Mutations at the interface between a nanobody and glycine cleavage system H protein

The surface covered by the starting nanobody took in a helix, several strands and the neighbouring loops of its target, the glycine cleavage system H protein of Thermoanaerobacter sp. All structures and binding outcomes described here were predicted by computer, not measured.

Target sequence: MEVLEGLYYSKDHEWVKVEGDKAYIGITDYAQHSLGNIVYIELPEVGAELSAGDVLGVVESVKAASDVYTPVDGKVLEVNNAIVDDPSLVNNDPYGSWMALVELKDKSQLDNLMTAEEYKKFLDEE

Starting nanobody: QLQLVETGGGLVKPGGSLRLSCVVSGFNLDVYAMAWVRQAPGKELEWVSSIGDGRTRTYYEDSVKGRFTISTDNAKNTLYLQMSSLKPEDTAVYYCARLLFSAYSSTELISHWGQGTQVTVSS

The two are predicted to dock like this:
Amino acid sequence: MEVLEGLYYSKDHEWVKVEGDKAYIGITDYAQHSLGNIVYIELPEVGAELSAGDVLGVVESVKAASDVYTPVDGKVLEVNNAIVDDPSLVNNDPYGSWMALVELKDKSQLDNLMTAEEYKKFLDEE
Amino acid sequence: QLQLVETGGGLVKPGGSLRLSCVVSGFNLDVYAMAWVRQAPGKELEWVSSIGDGRTRTYYEDSVKGRFTISTDNAKNTLYLQMSSLKPEDTAVYYCARLLFSAYSSTELISHWGQGTQVTVSS
């Protein structure tokens, strides 16, 4: 399973890519592999104010439907409509297939997330 | 080390009620998504209900909606399934399950299971 350096990771297999006061959020390679072929994605509404732990969206595969949580507080600035149009992009390129871009409210929340090294260890221990 | 122990099954008449309990040990219930699944004699395992980790989102298989309620008591590290308006078709062994993540409508993403408790709905 691929784990990119320079991202933050949650125990629920979400990744966070920080760019200044903004962050992209998506699901990891482990998550898409576990779910199997993805056929439907629900994204949040632009302008939504999310708190850490809120449902960001839903990913449905041939195996299951799964809630995706935001690991951080933030206002939704953009959603990635390309993956709504073609959900298989998440299977093919999970780290390029971001779900939402949020305006970060509290960067200290990143301290609750794992580095790539910690996430690799977490996956090996699971 | 990890244990999931189901109790509360039994024999009940159609229309009756039961509450299943699942006491977990070796992990903190509120940090993992949990599910109830069941297996009737000679049938495949069927997903019944899920509850997300530390969240209030709950999901139900269509045939049990409005009749079953999944819940937790995090202080007791216990998962519940309140069943009402029971039907003969609900007869099965019911299992408490820990999920890999907050998935529903599937039995394929189960990481750990209990031993099960028998529910029999019969005249």

Residues are numbered sequentially along each chain, not by an antibody scheme. Each trial mutated the template, meaning the best nanobody so far, and was compared with it.

Trial 1 made L100→K + F101→G in CDR3, where L100 grazed target H13 and Y30 and F101 lay against target H13, S34 and L35. Predicted affinity was lower, and the variant could not be placed reliably. Removing the ring, adding a charge beside it, or both may have been responsible.

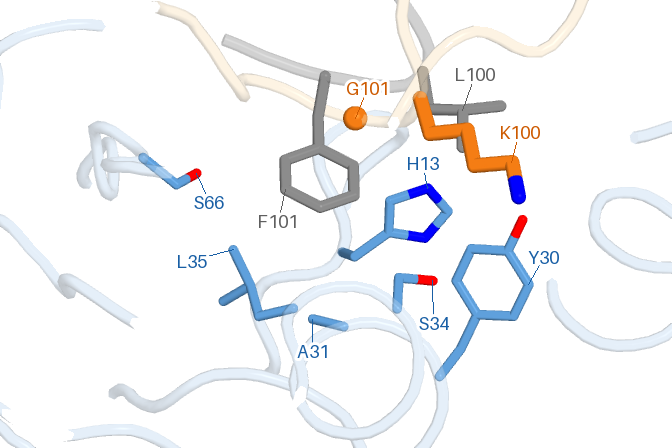
L100→K + F101→G near target H13, Y30, S34 and L35, with old side chains gray, new ones orange and target residues blue. Only one of the repeated predictions is pictured each time, with dashes for its possible hydrogen bonds; some don't hold up in repeat predictions, and the text doesn't count them.

Trial 2 combined R57→K + L100→V. In CDR2, R57 had rested on target V55 and formed a salt bridge with target D67, while L100 made only light contact. By the model, the variant was less likely to bind. Its position was uncertain, leaving the cost of these conservative mutations unexplained.

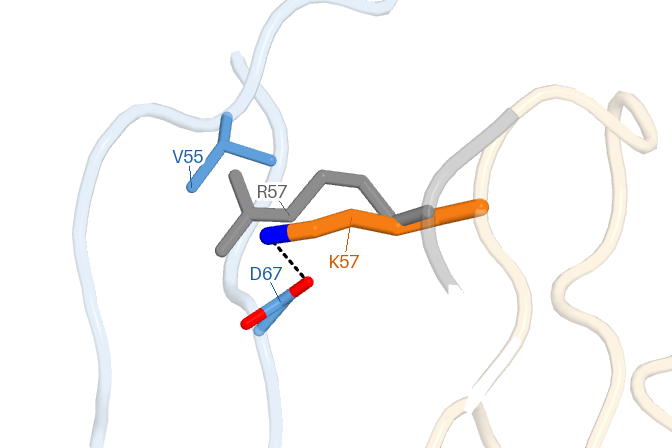
R57→K beside target V55 and D67.

Trial 3, R57→S + S106→T + E108→D, changed the same arginine and two CDR3 residues. S106 had hydrogen-bonded to the backbone of target K63 and touched target A64, and E108 had leaned on that lysine. Predicted affinity fell. T106 and D108 kept those contacts, whereas S57 only brushed target V55 and D67. The lost salt bridge was a plausible cause, though the other mutations may have contributed.

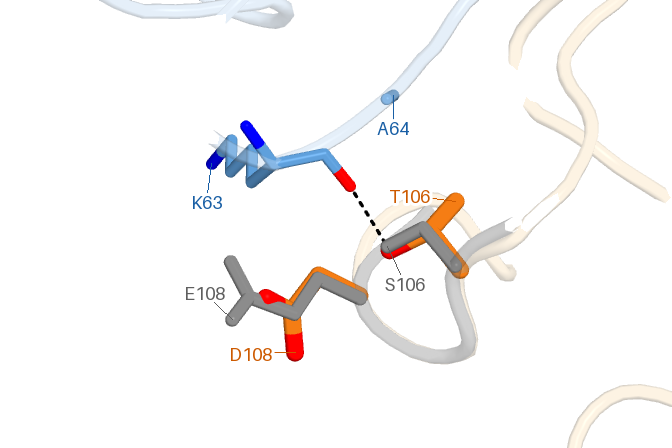
S106→T + E108→D beside target K63 and A64.

Trial 4 introduced Y104→L + S105→E. Y104 had packed against target A65 and shared a backbone hydrogen bond with it, while S105 skimmed target K63, A64 and A65. The variant was far less likely to bind, by the model, and had no dependable pose. Leucine may have fitted this strand less well than a flat ring, or the added charge may have interfered.

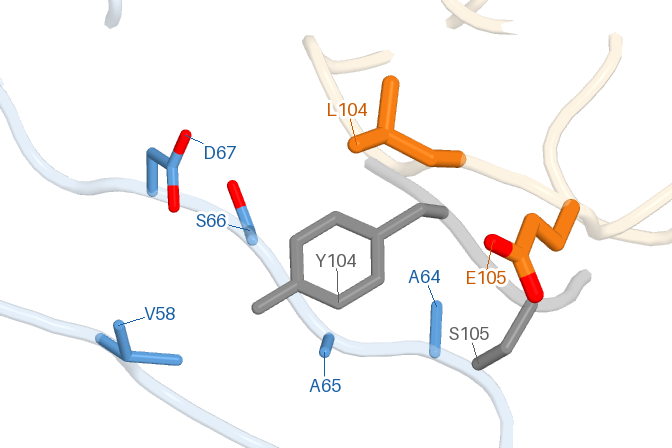
Y104→L + S105→E near target A64, A65, S66 and D67.

In trial 5, F101→N + S102→M replaced the ring facing the target helix and a serine hydrogen-bonded to target Y69 and the backbone of target D67. Predicted affinity was far lower. No contacts could be assigned, but the loss of nonpolar packing and the greater bulk at 102 were both possible causes.

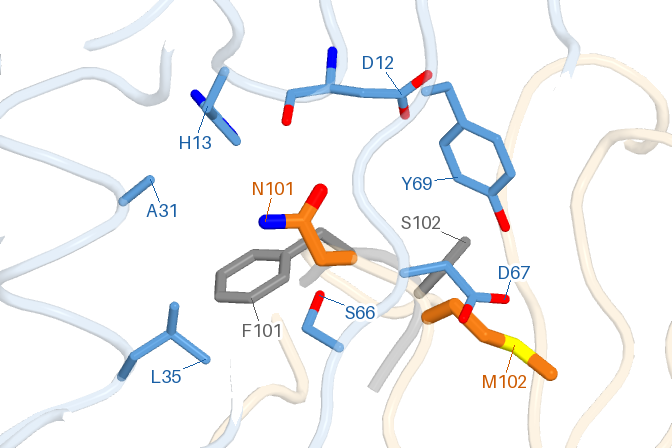
F101→N + S102→M near target H13, L35, D67 and Y69.

Trial 6 tested D53→M + S102→R + A103→L. Binder D53 had formed a salt bridge with target K11, close to the like charge of target D12. S102 had bonded to target D67 and Y69, and A103 had lightly touched target A64, A65 and S66. The model rated binding far less likely and settled on no pose. Two larger side chains may have crowded CDR3 off the strand.

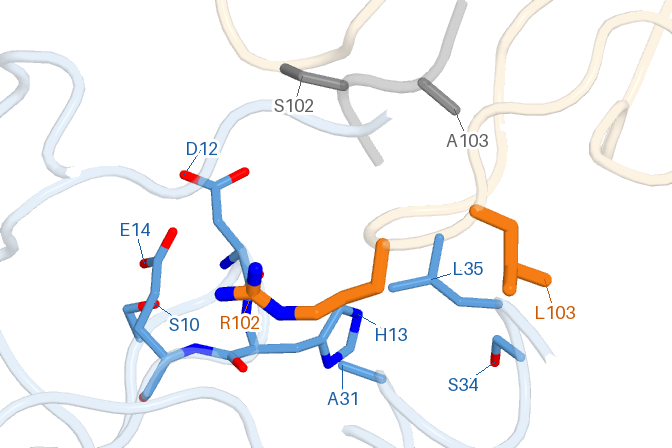
S102→R + A103→L, laid onto the template's pose, near target D12, H13, S34 and L35.

Trial 7 made D53→G + R55→V in CDR2, replacing the partner of target K11 and an arginine resting on target G53. Predicted affinity dropped sharply. With no trustworthy structure, the loss could not be traced to either mutation.

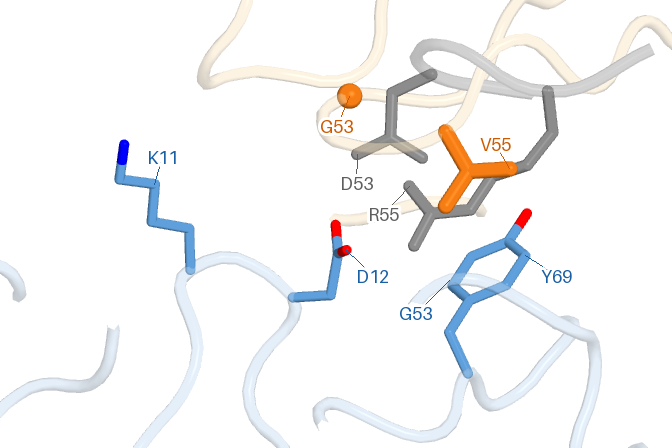
D53→G + R55→V near target K11, D12, G53 and Y69.

Trial 8 made only A103→D, at the alanine skimming target A64, A65 and S66. Binding was far less likely, by the model, and the pose was unresolved. The site probably had little room for a carboxylate, which is costly to shield from water and might be repelled by target D67.

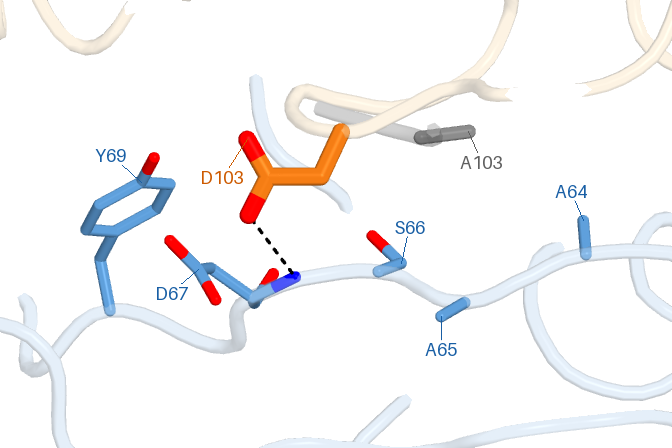
A103→D near target A64, A65, S66 and D67.

Trial 9, S106→Y, replaced the serine bonded to the backbone of target K63. Predicted affinity was much lower, and no reliable complex emerged. Tyrosine was probably too long to place its hydroxyl where serine's had been.

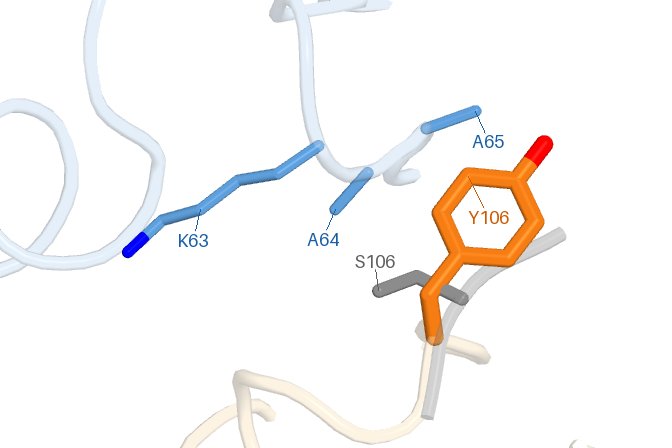
S106→Y beside target K63, A64 and A65.

Trial 10 paired D53→G + F101→M, altering the aspartate near target K11 and D12 and the ring against target H13, S34 and L35. Predicted affinity was higher, and this variant became the template. Binder G53 made no stable contact, while M101 lay against target A31, S34 and L35.

The interface also shifted. Binder V31 exchanged its bond to target K11 for packing against target F122, and binder R55 reached target D12. Binder R57 traded its salt bridge for a bond to the backbone of target G53, and S102 lost its backbone bond to target D67. Relief of repulsion from target D12 or methionine's flexibility may have helped. Since trial 7 shared D53→G, suspicion for that loss moved toward R55→V.

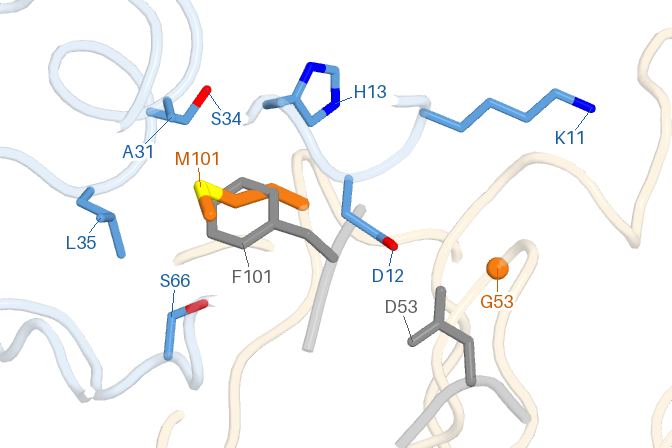
D53→G + F101→M near target K11, D12, A31, S34 and L35.

Trial 11 applied Y32→F + R57→S + S106→R. In the new template, Y32 of CDR1 touched target E126, R57 contacted target G53 and Y69, and S106 still bonded to target K63. The variant was much less likely to bind, by the model, and could not be positioned with confidence. Lost hydrogen bonds or crowding at 106 could have accounted for this.

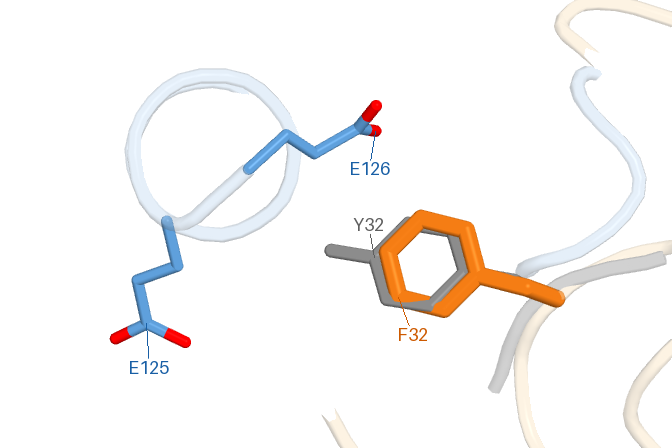
Y32→F, laid onto the template's pose, near target E125 and E126.

Trial 12 isolated E108→D, shortening the side chain that lay against target K63. Predicted affinity was lower. D108 still touched the lysine, so the contacts offered no clear explanation, although glutamate's longer reach may have mattered.

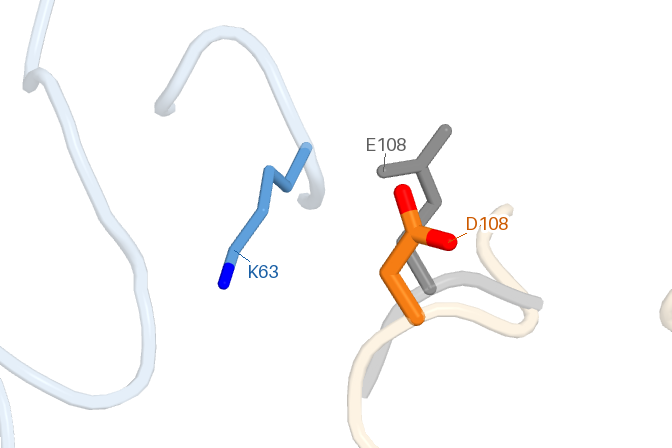
E108→D beside target K63.

Trial 13 made V31→Y + R55→V + M101→F. V31 had touched target F122, R55 had a salt bridge with target D12 and contact with target Y69, and M101 lay along the target helix. Predicted affinity was far lower, with no convincing pose. R55→V had again accompanied a large loss, suggesting that the arginine mattered, although either new ring might also have fitted poorly.

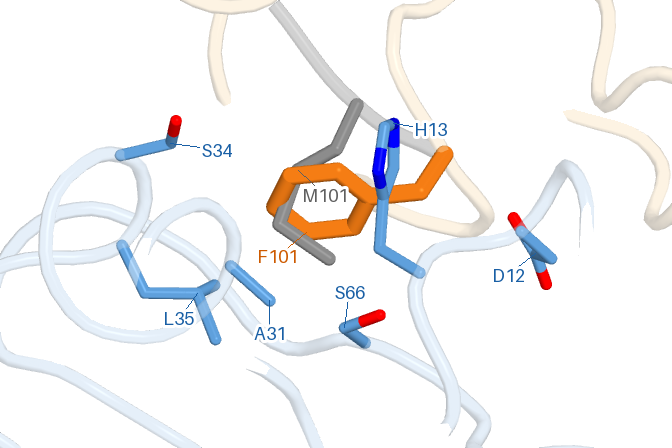
M101→F near target H13, A31, S34 and L35.

Trial 14 tested V31→L + M101→V + S102→P, at residues contacting target F122, the target helix and target S66, respectively. By the model, this variant was more likely to bind, and it became the template. L31 stayed on target F122, and V101 added target H13 and Y30 to methionine's contacts. P102 kept the backbone bond to target S66 and touched target D12. Binder Y32 also met target F122, and L109 met target L35. Compact valine may have seated better, and proline may have stiffened CDR3, but their effects were not separated.

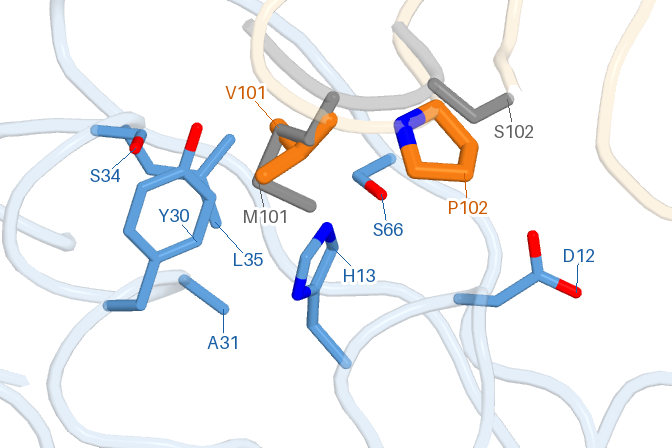
M101→V + S102→P near target D12, H13, Y30, L35 and S66.

Trial 15 introduced Y32→E + Y104→Q. Y32 had rested on target F122, while Y104 lay across target A65, S66 and D67, hydrogen-bonding to the first and last. Predicted affinity fell steeply, and the pose became uncertain. Flexible polar side chains probably could not replace the packing of one or both rings.

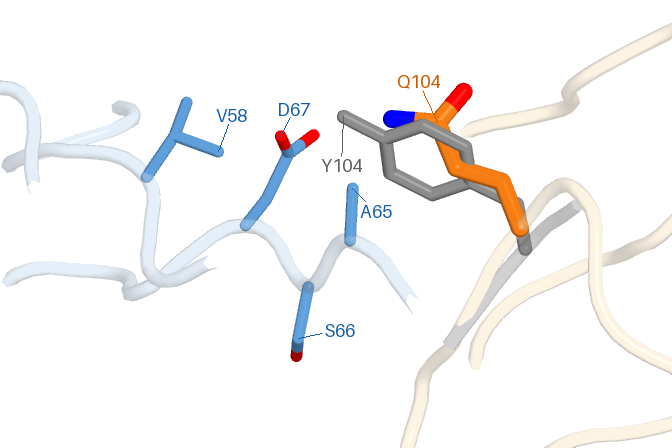
Y104→Q near target V58, A65, S66 and D67.

Trial 16 made S106→R alone, at the serine against target K63 and A64. The model found binding far less likely and gave no reliable placement. Together with the tyrosine result, this suggested too little room for a large side chain, and repulsion from the lysine may have added to the cost.

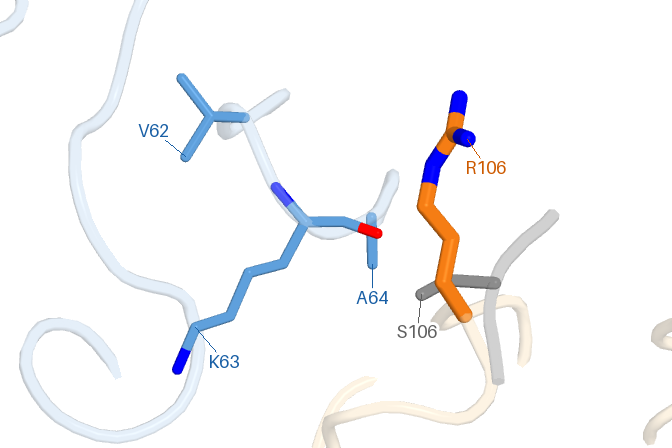
S106→R, laid onto the template's pose, near target V62, K63 and A64.

Trial 17, T56→G, changed a CDR2 residue with no persistent target contact. Predicted affinity was far higher, and the mutation was kept. G56 made no stable contact either, but binder G54 gained a backbone hydrogen bond to target D12. Binder R55 gained a bond to the backbone of target A52 and a salt bridge with target D54. Glycine probably allowed a loop shape that threonine had disfavored.

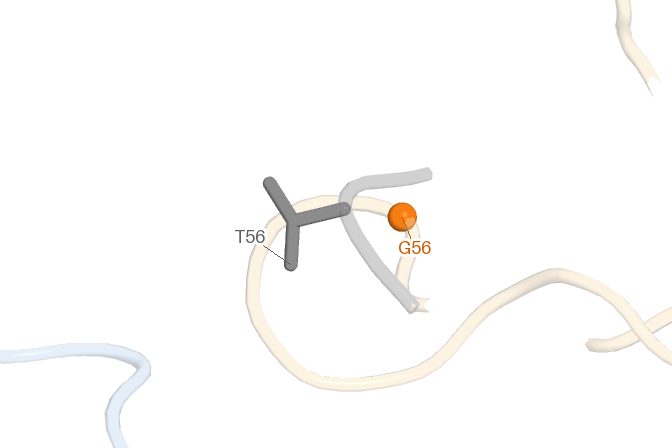
T56→G, with no target residue close enough to be drawn.

The best design came from trial 17 and carried V31→L + D53→G + T56→G + F101→V + S102→P. Its predicted affinity was far higher than that of the starting nanobody, and its interface was modelled with confidence.

Final nanobody: QLQLVETGGGLVKPGGSLRLSCVVSGFNLDLYAMAWVRQAPGKELEWVSSIGGGRGRTYYEDSVKGRFTISTDNAKNTLYLQMSSLKPEDTAVYYCARLLVPAYSSTELISHWGQGTQVTVSS

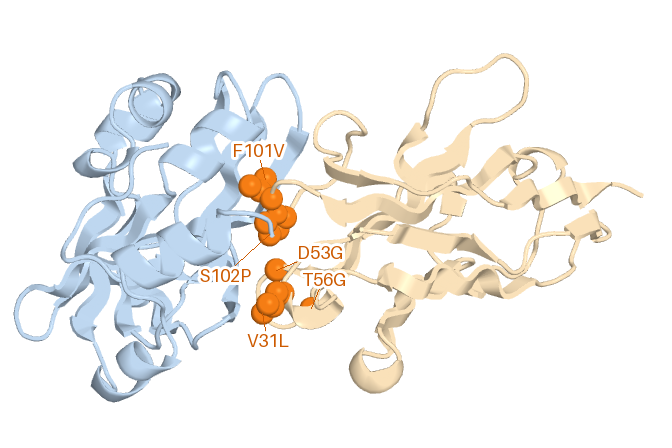
The final complex, with the target pale blue, the binder pale orange and side chains that differ from the start as orange spheres.

On this target, the predictions favored a CDR3 spanning the helix and the strand from target A64 to D67. The preferred binder had a compact nonpolar residue at 101, proline at 102, alanine at 103 and tyrosine at 104, with serine at 106 and glutamate at 108 against target K63. In CDR1, L31 and Y32 covered target F122. In CDR2, glycines at 53 and 56 accompanied R55, R57 and Y59, which engaged target D54, V55, D67 and Y69. Several of these preferences rested on combined mutations, and Y59 was never varied. Single mutations argued against aspartate at 103 or 108 and bulky residues at 106, while combined ones cautioned against losing the arginines at 55 and 57, the nonpolar side chain at 101 or the ring at 104.